Q: The target is the glutaredoxin-like protein C5orf63 homolog from Nematocera.

Target sequence: MRRVFPWSCRRHSHRGKPTVTLFSTEACTLCHDVVQELQPFQERIELEVVDIGRKENVRFLRLYRYDIPVIFLNGEFISEHRLNLQLFRRKLEEFELYE

Starting binder sequence: QSLSERKEEAVRVLERMKEAALARGDSGAVERYSRAIELLAAIEEEDIEKVDMFFDAIEEIVEKEGELSEQDEADIEFILLVGFEFVQEIKAAQ

Predicted structure:
């Protein structure tokens, strides 16, 4: 359940760019590290940061409160606690081949 | 500001929200805020079970309250932030 995208997030980036969804909080140092690690990819992705400390996002608390940062690429789970950069690159390349 | 001090501040915020619920006669909200106060006040470091129960209580408040004022939203978000600071303590202990 935690590793399945929590709803039908239909957000697709501007043409040809997949959406990376990062579940985070403001106080999460590891989450900030992930944002920095994603900077080199900024022209290839659309980053959506979901702050689970915001009122509108409390439905994600049960899923992710101990596991943030949690990273999805176009609804596919990549990693939790840290960015799995090797897997992320592979999945991003796969997406770009079919786009 | 220590985590203990931040917890006390979050308890005071919840108490104000409980007082407002009392004033409007919303006994369900009073009960929900009372439970959240009890749980938050009882959290000690590395108390995973209490932290889980606390977050569940806050989620219920948000689900049952419907529309919240801007101040109430900010207050809830501050309260959640304090909860996440306890989560960080738990993770650091592992």
């Amino acid at each position: 359940m935690r590793r399945v995208f929590p709803w039908s997030c239909r957000r697709h980036s501007h043409r040809g760019k997949p959406t990376v969804t990062l579940f985070s909080t403001e106080a999460c140092t590891l989450c900030h590290d992930v944002v920095q690690e994603l900077q080199p990819f900024q022209e290839r992705i659309e980053l959506e940061v979901v702050d689970i400390g915001r009122k509108e996002n409390v439905r994600f608390l049960r899923l992710y409160r101990y596991d943030i940062p949690v990273i999805f690429l176009n609804g596919e789970f990549i990693s939790e606690h840290r960015l799995n950069l090797q897997l992320f690159r592979r999945k991003l390349e796969e997406f770009e081949l079919y786009e | 500001q220590s985590l203990s001090e931040r917890k006390e501040e979050a308890v005071r915020v919840l108490e104000r929200m409980k007082e407002a619920a009392l004033a409007r006669g919303d006994s369900g909200a009073v009960e929900r805020y009372s439970r959240a106060i009890e749980l938050l006040a009882a959290i000690e470091e590395e108390d995973i079970e209490k932290v889980d129960m606390f977050f569940d209580a806050i989620e219920e408040i948000v689900e049952k309250e419907g529309e919240l004022s801007e101040q109430d939203e900010a207050d809830i978000e501050f309260i959640l932030l304090v909860g996440f600071e306890f989560v960080q303590e738990i993770k650091a202990a592992q």

A: All structures and binding effects here are computed predictions, not experimental measurements.

Q: Binder L80, in helix 4, rests against target G53. What does L80V do?

A: Predicted affinity falls, so the starting design remains the current lead. No reliable binding pose emerges. Valine may be too short to reach the target loop, and it suits a helix less well than leucine.

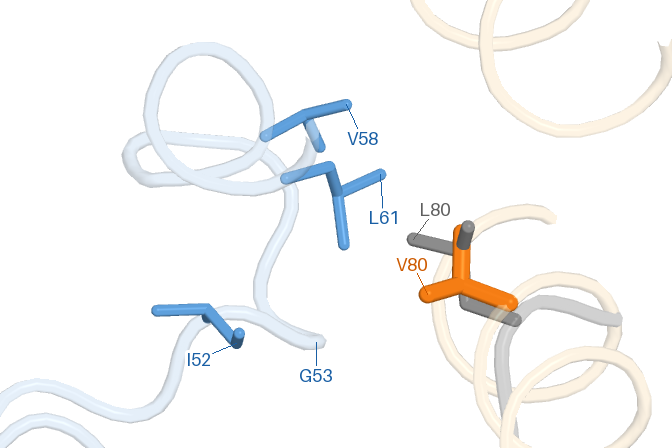
L80V near target I52, G53, V58 and L61, with the old side chain gray, the new one orange and target residues blue. Dashes in these pictures mark polar contacts in a single prediction; the text goes by what most predictions agree on, which may be fewer bonds.

Q: In helix 3, binder D52 forms a salt bridge with target R65, and both hydrogen-bonds to and lies against target Y66. How does D52E fare?

A: It is a poorer predicted binder and is dropped. Its placement on the target is uncertain. Glutamate keeps the charge but adds a carbon, which suggests these contacts depend on aspartate's reach.

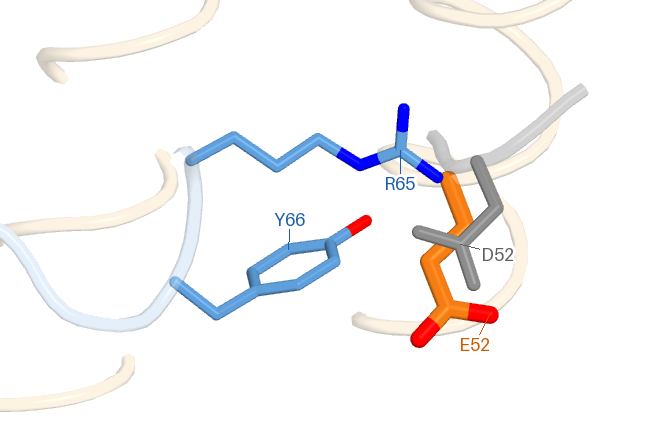
D52E beside target R65 and Y66.

Q: Binder E65, in helix 3, has no lasting contact with the target. What about E65D?

A: Computed binding is about the same, and the current lead stays. Aspartate finds no steady partner either, so side-chain length probably matters little here.

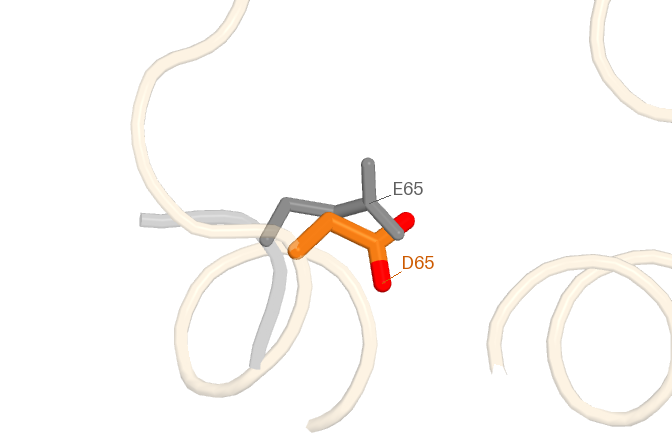
E65D, with no target residue near enough to show.

Q: What if binder L80, against target G53, gets the swap L80Q?

A: Computed binding goes down, and leucine stays. The design has no dependable pose. With both valine and glutamine losing, the position seems to prefer leucine's combination of length and nonpolar character.

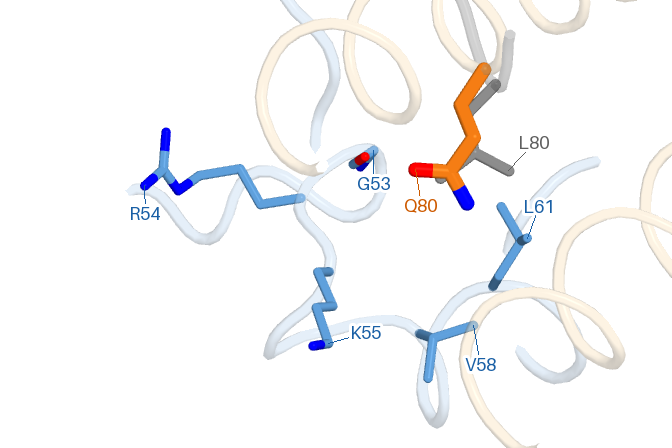
L80Q near target G53, R54, K55, V58 and L61.

Q: Binder D56, in helix 3, makes salt bridges with target R62 and R65. What happens with D56Y?

A: Predicted affinity falls, so the swap is left out. No convincing complex is modelled, plausibly because neutral tyrosine cannot replace an acid between two positive arginines.

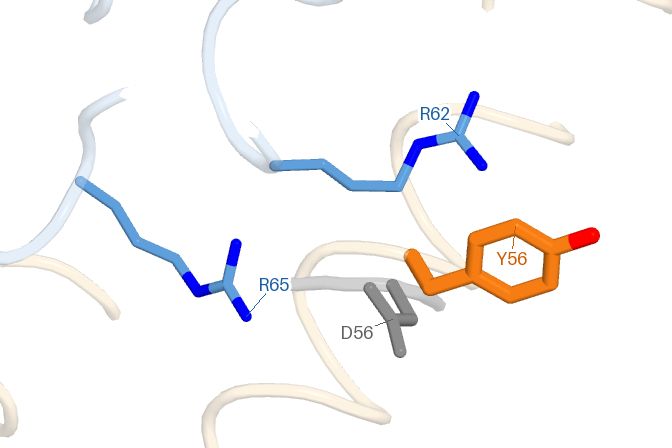
D56Y beside target R62 and R65.

Q: Binder V51, in helix 3, just grazes target Y66. How does V51L compare?

A: This design is a better predicted binder and becomes the current lead. Leucine also only grazes the tyrosine, but neighboring binder D52 gains a backbone hydrogen bond to target Y66. The benefit may be indirect, through a small shift in how the helix sits.

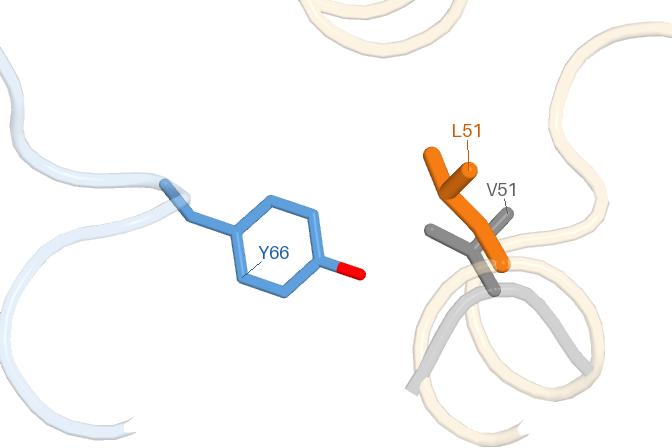
V51L next to target Y66.

Q: Binder K91, in helix 4, hydrogen-bonds to the backbone of target I68. What does K91P do?

A: Computed binding goes down, and lysine stays. The variant cannot be placed with confidence. Proline lacks lysine's hydrogen-bonding group and tends to break helices, and either could contribute.

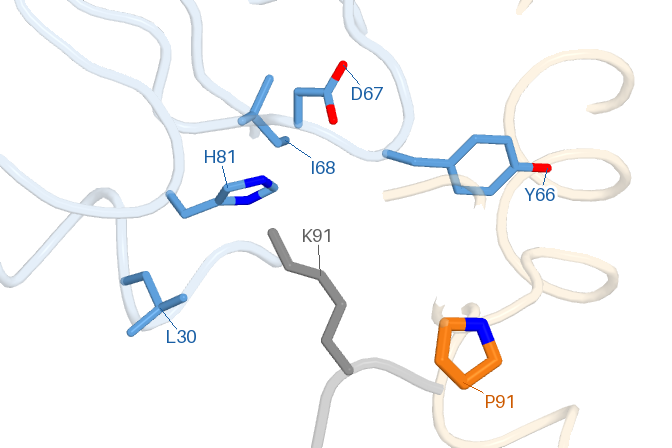
K91P laid onto the earlier design's pose, near target Y66, D67, I68 and H81.

Q: Binder L68, in the loop between helices 3 and 4, brushes target K55. What about L68M?

A: Predicted affinity rises, and L68M joins V51L in the current lead. Methionine packs more fully against target K55. Its flexible, unbranched chain probably lies more easily along the lysine's hydrocarbon stem.

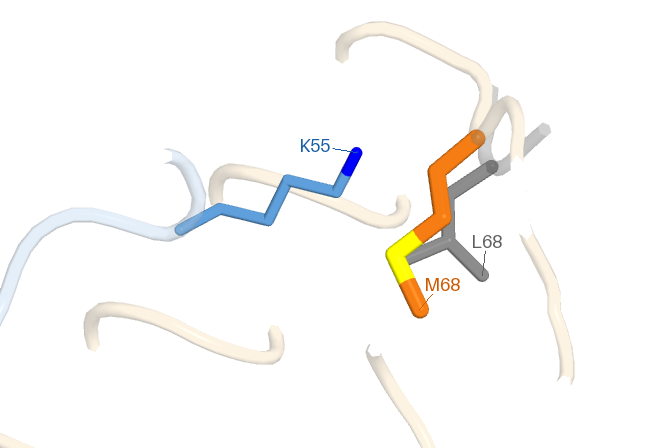
L68M next to target K55.

Q: Binder D52 now has backbone hydrogen bonds to target R65 and Y66, besides its salt bridge to the first and its hydrogen bond and packing with the second. How does D52W fare?

A: It is a far poorer predicted binder and is discarded. Tryptophan lies against both residues but makes none of those polar bonds. Binder K91 gains packing with target Y66, and binder Q94 a hydrogen bond to it, yet these apparently cannot replace what the small acid provides.

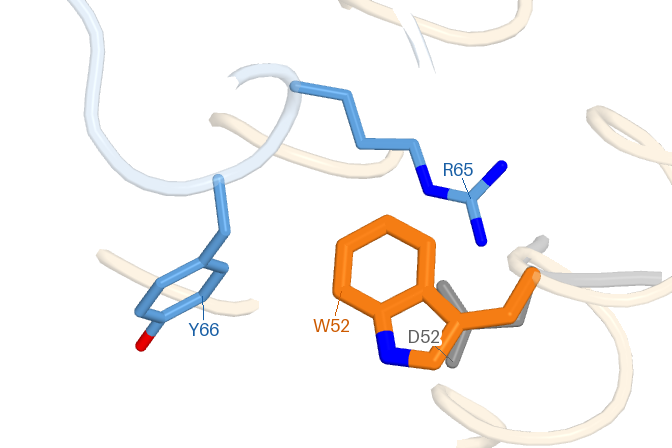
D52W beside target R65 and Y66.

Q: Binder F55, in helix 3, sits against target L61 and R65. What happens with F55R?

A: Predicted affinity falls sharply, so phenylalanine stays. There is no trustworthy pose. The swap likely removes nonpolar packing while placing a positive charge near the target's arginines.

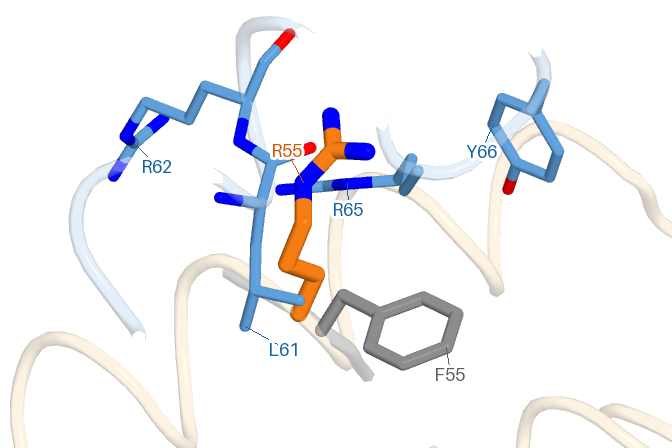
F55R laid onto the earlier design's pose, near target L61, R62, R65 and Y66.

Q: Binder F84, in helix 4, nestles among target T25, I52, L61 and R65. What does F84Q do?

A: Computed binding goes down steeply, and the swap is dropped. Glutamine keeps only target T25, and binder D52 loses its backbone hydrogen bond to target Y66. Binder E77 gains a salt bridge with target R54, and binder L80 and Q88 reach target L61 and A27, respectively. A polar group in this largely nonpolar patch probably costs more than those contacts return.

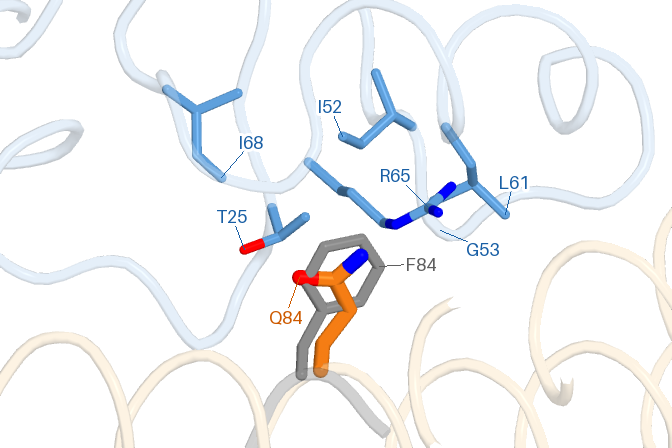
F84Q among target T25, I52, L61 and R65.

Q: Binder Q71, in helix 4, makes no steady target contact. How does Q71E compare?

A: Predicted affinity is essentially unchanged, so the current lead stands. Glutamate has no steady contact either. Elsewhere, binder E59 gains a salt bridge with target R65 and binder F84 meets target I68, without clear benefit.

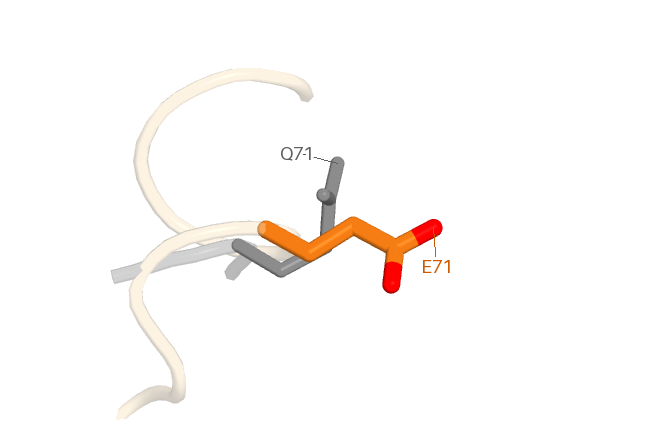
Q71E, with no target residue close enough to draw.

Q: What about F84K, at the binder ring that touches target T25, I52, L61 and R65?

A: The result is a much poorer predicted binder, and it is set aside. No reliable pose is found. Burying a charge against isoleucine and leucine is likely to be costly.

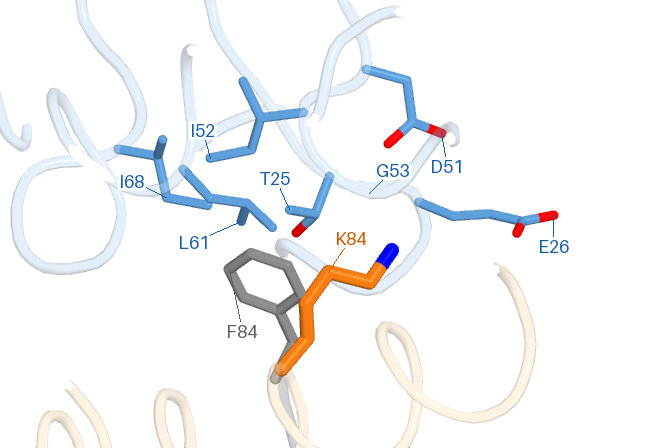
F84K near target T25, E26, D51, I52 and L61.

Q: And F84L, starting from those same contacts?

A: Computed binding goes up, and F84L enters the current lead. Leucine keeps target T25, I52 and L61 but not R65. Binder E77 now packs against target K55, and binder Q88 against target A27 and C28. Binder D52 loses its backbone hydrogen bond to target Y66, and binder D56 its salt bridge with target R65. A smaller side chain that is still nonpolar may let helix 4 settle more snugly.

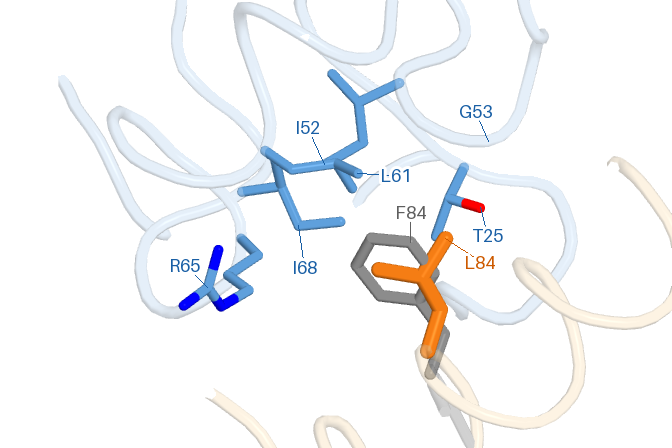
F84L among target T25, I52, L61 and R65.

Q: With binder L84 against target T25, I52 and L61, what does L84Y do?

A: Predicted affinity falls a long way, so leucine stays. The design has no well-defined placement. Since phenylalanine is tolerated here, the likely trouble is tyrosine's hydroxyl, which adds length and polarity in a tight spot.

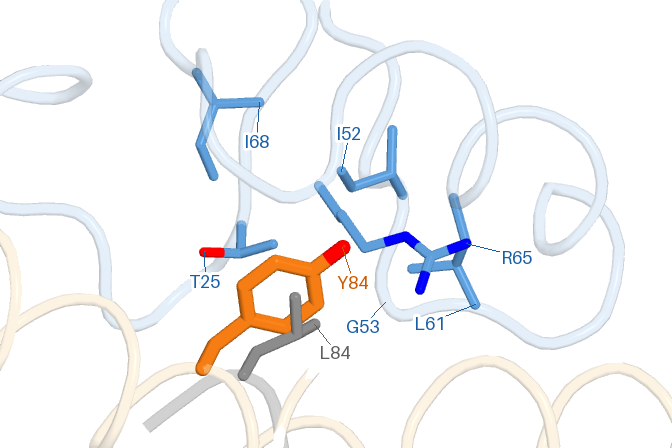
L84Y among target T25, I52, L61 and R65.

Q: Binder F55 leans on target L61 and R65. How does F55V fare?

A: It is a far poorer predicted binder, and the current lead is unchanged. The pose is uncertain. Valine is nonpolar but short and less suited to a helix, so hydrophobicity alone seems insufficient here.

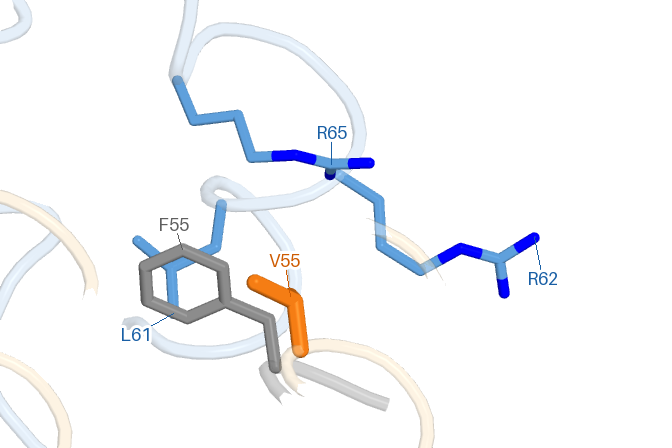
F55V near target L61, R62 and R65.

Q: Binder Q88, in helix 4, touches target A27 and C28. What happens with Q88M?

A: Predicted affinity rises, making this design the current lead. Methionine keeps both contacts and adds target I68, while binder K91 gains a hydrogen bond to target H81. A flexible nonpolar chain probably matches these loop residues better than an amide does.

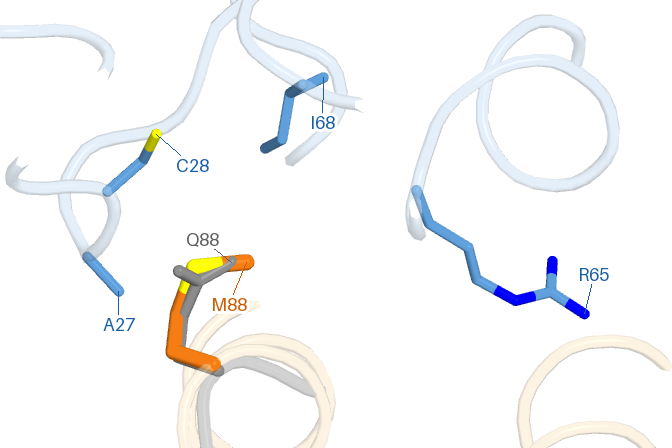
Q88M near target A27, C28, R65 and I68.

Q: Which design is best overall?

A: The one carrying V51L, L68M, F84L and Q88M. It is a far better predicted binder than the start, and its interface is modelled with confidence.

Final binder sequence: QSLSERKEEAVRVLERMKEAALARGDSGAVERYSRAIELLAAIEEEDIEKLDMFFDAIEEIVEKEGEMSEQDEADIEFILLVGLEFVMEIKAAQ

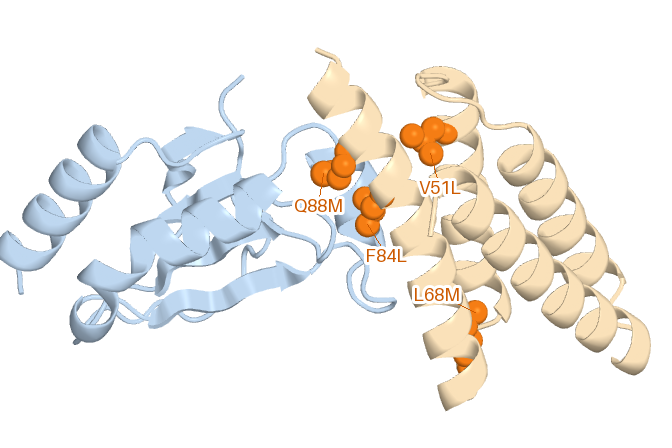
The whole final complex, with the target pale blue, the binder pale orange and the side chains from V51L, L68M, F84L and Q88M as orange spheres.

Q: What does this target want from a binder?

A: The predictions favor nonpolar side chains of the right size at the center: binder F55 against target L61 and R65, binder L84 against target T25, I52 and L61, and binder M88 against target A27, C28 and I68. They also favor methionine at binder position 68, alongside target K55, and leucine at binder positions 51 and 80, though neither leucine is a main contact in the final complex.

Acids on helix 3 meet the target's arginines: binder D52 pairs with target R65 and hydrogen-bonds to target Y66, while binder D56 and E59 pair with target R62. On helix 4, binder E77 engages target R54 and K55, and binder K91 hydrogen-bonds to target H81 and the backbone of target Y66 and I68. No swap tests binder E59 or E77, so their roles rest on modelled contacts alone.

In the binder, the predictions argue against lengthening or enlarging D52, replacing the acid at 56 with an aromatic ring, putting proline at 91, and using short or polar residues at 55 and 80. At 84 they favor a compact hydrophobic side chain and strongly disfavor a polar or charged group, even tyrosine's hydroxyl.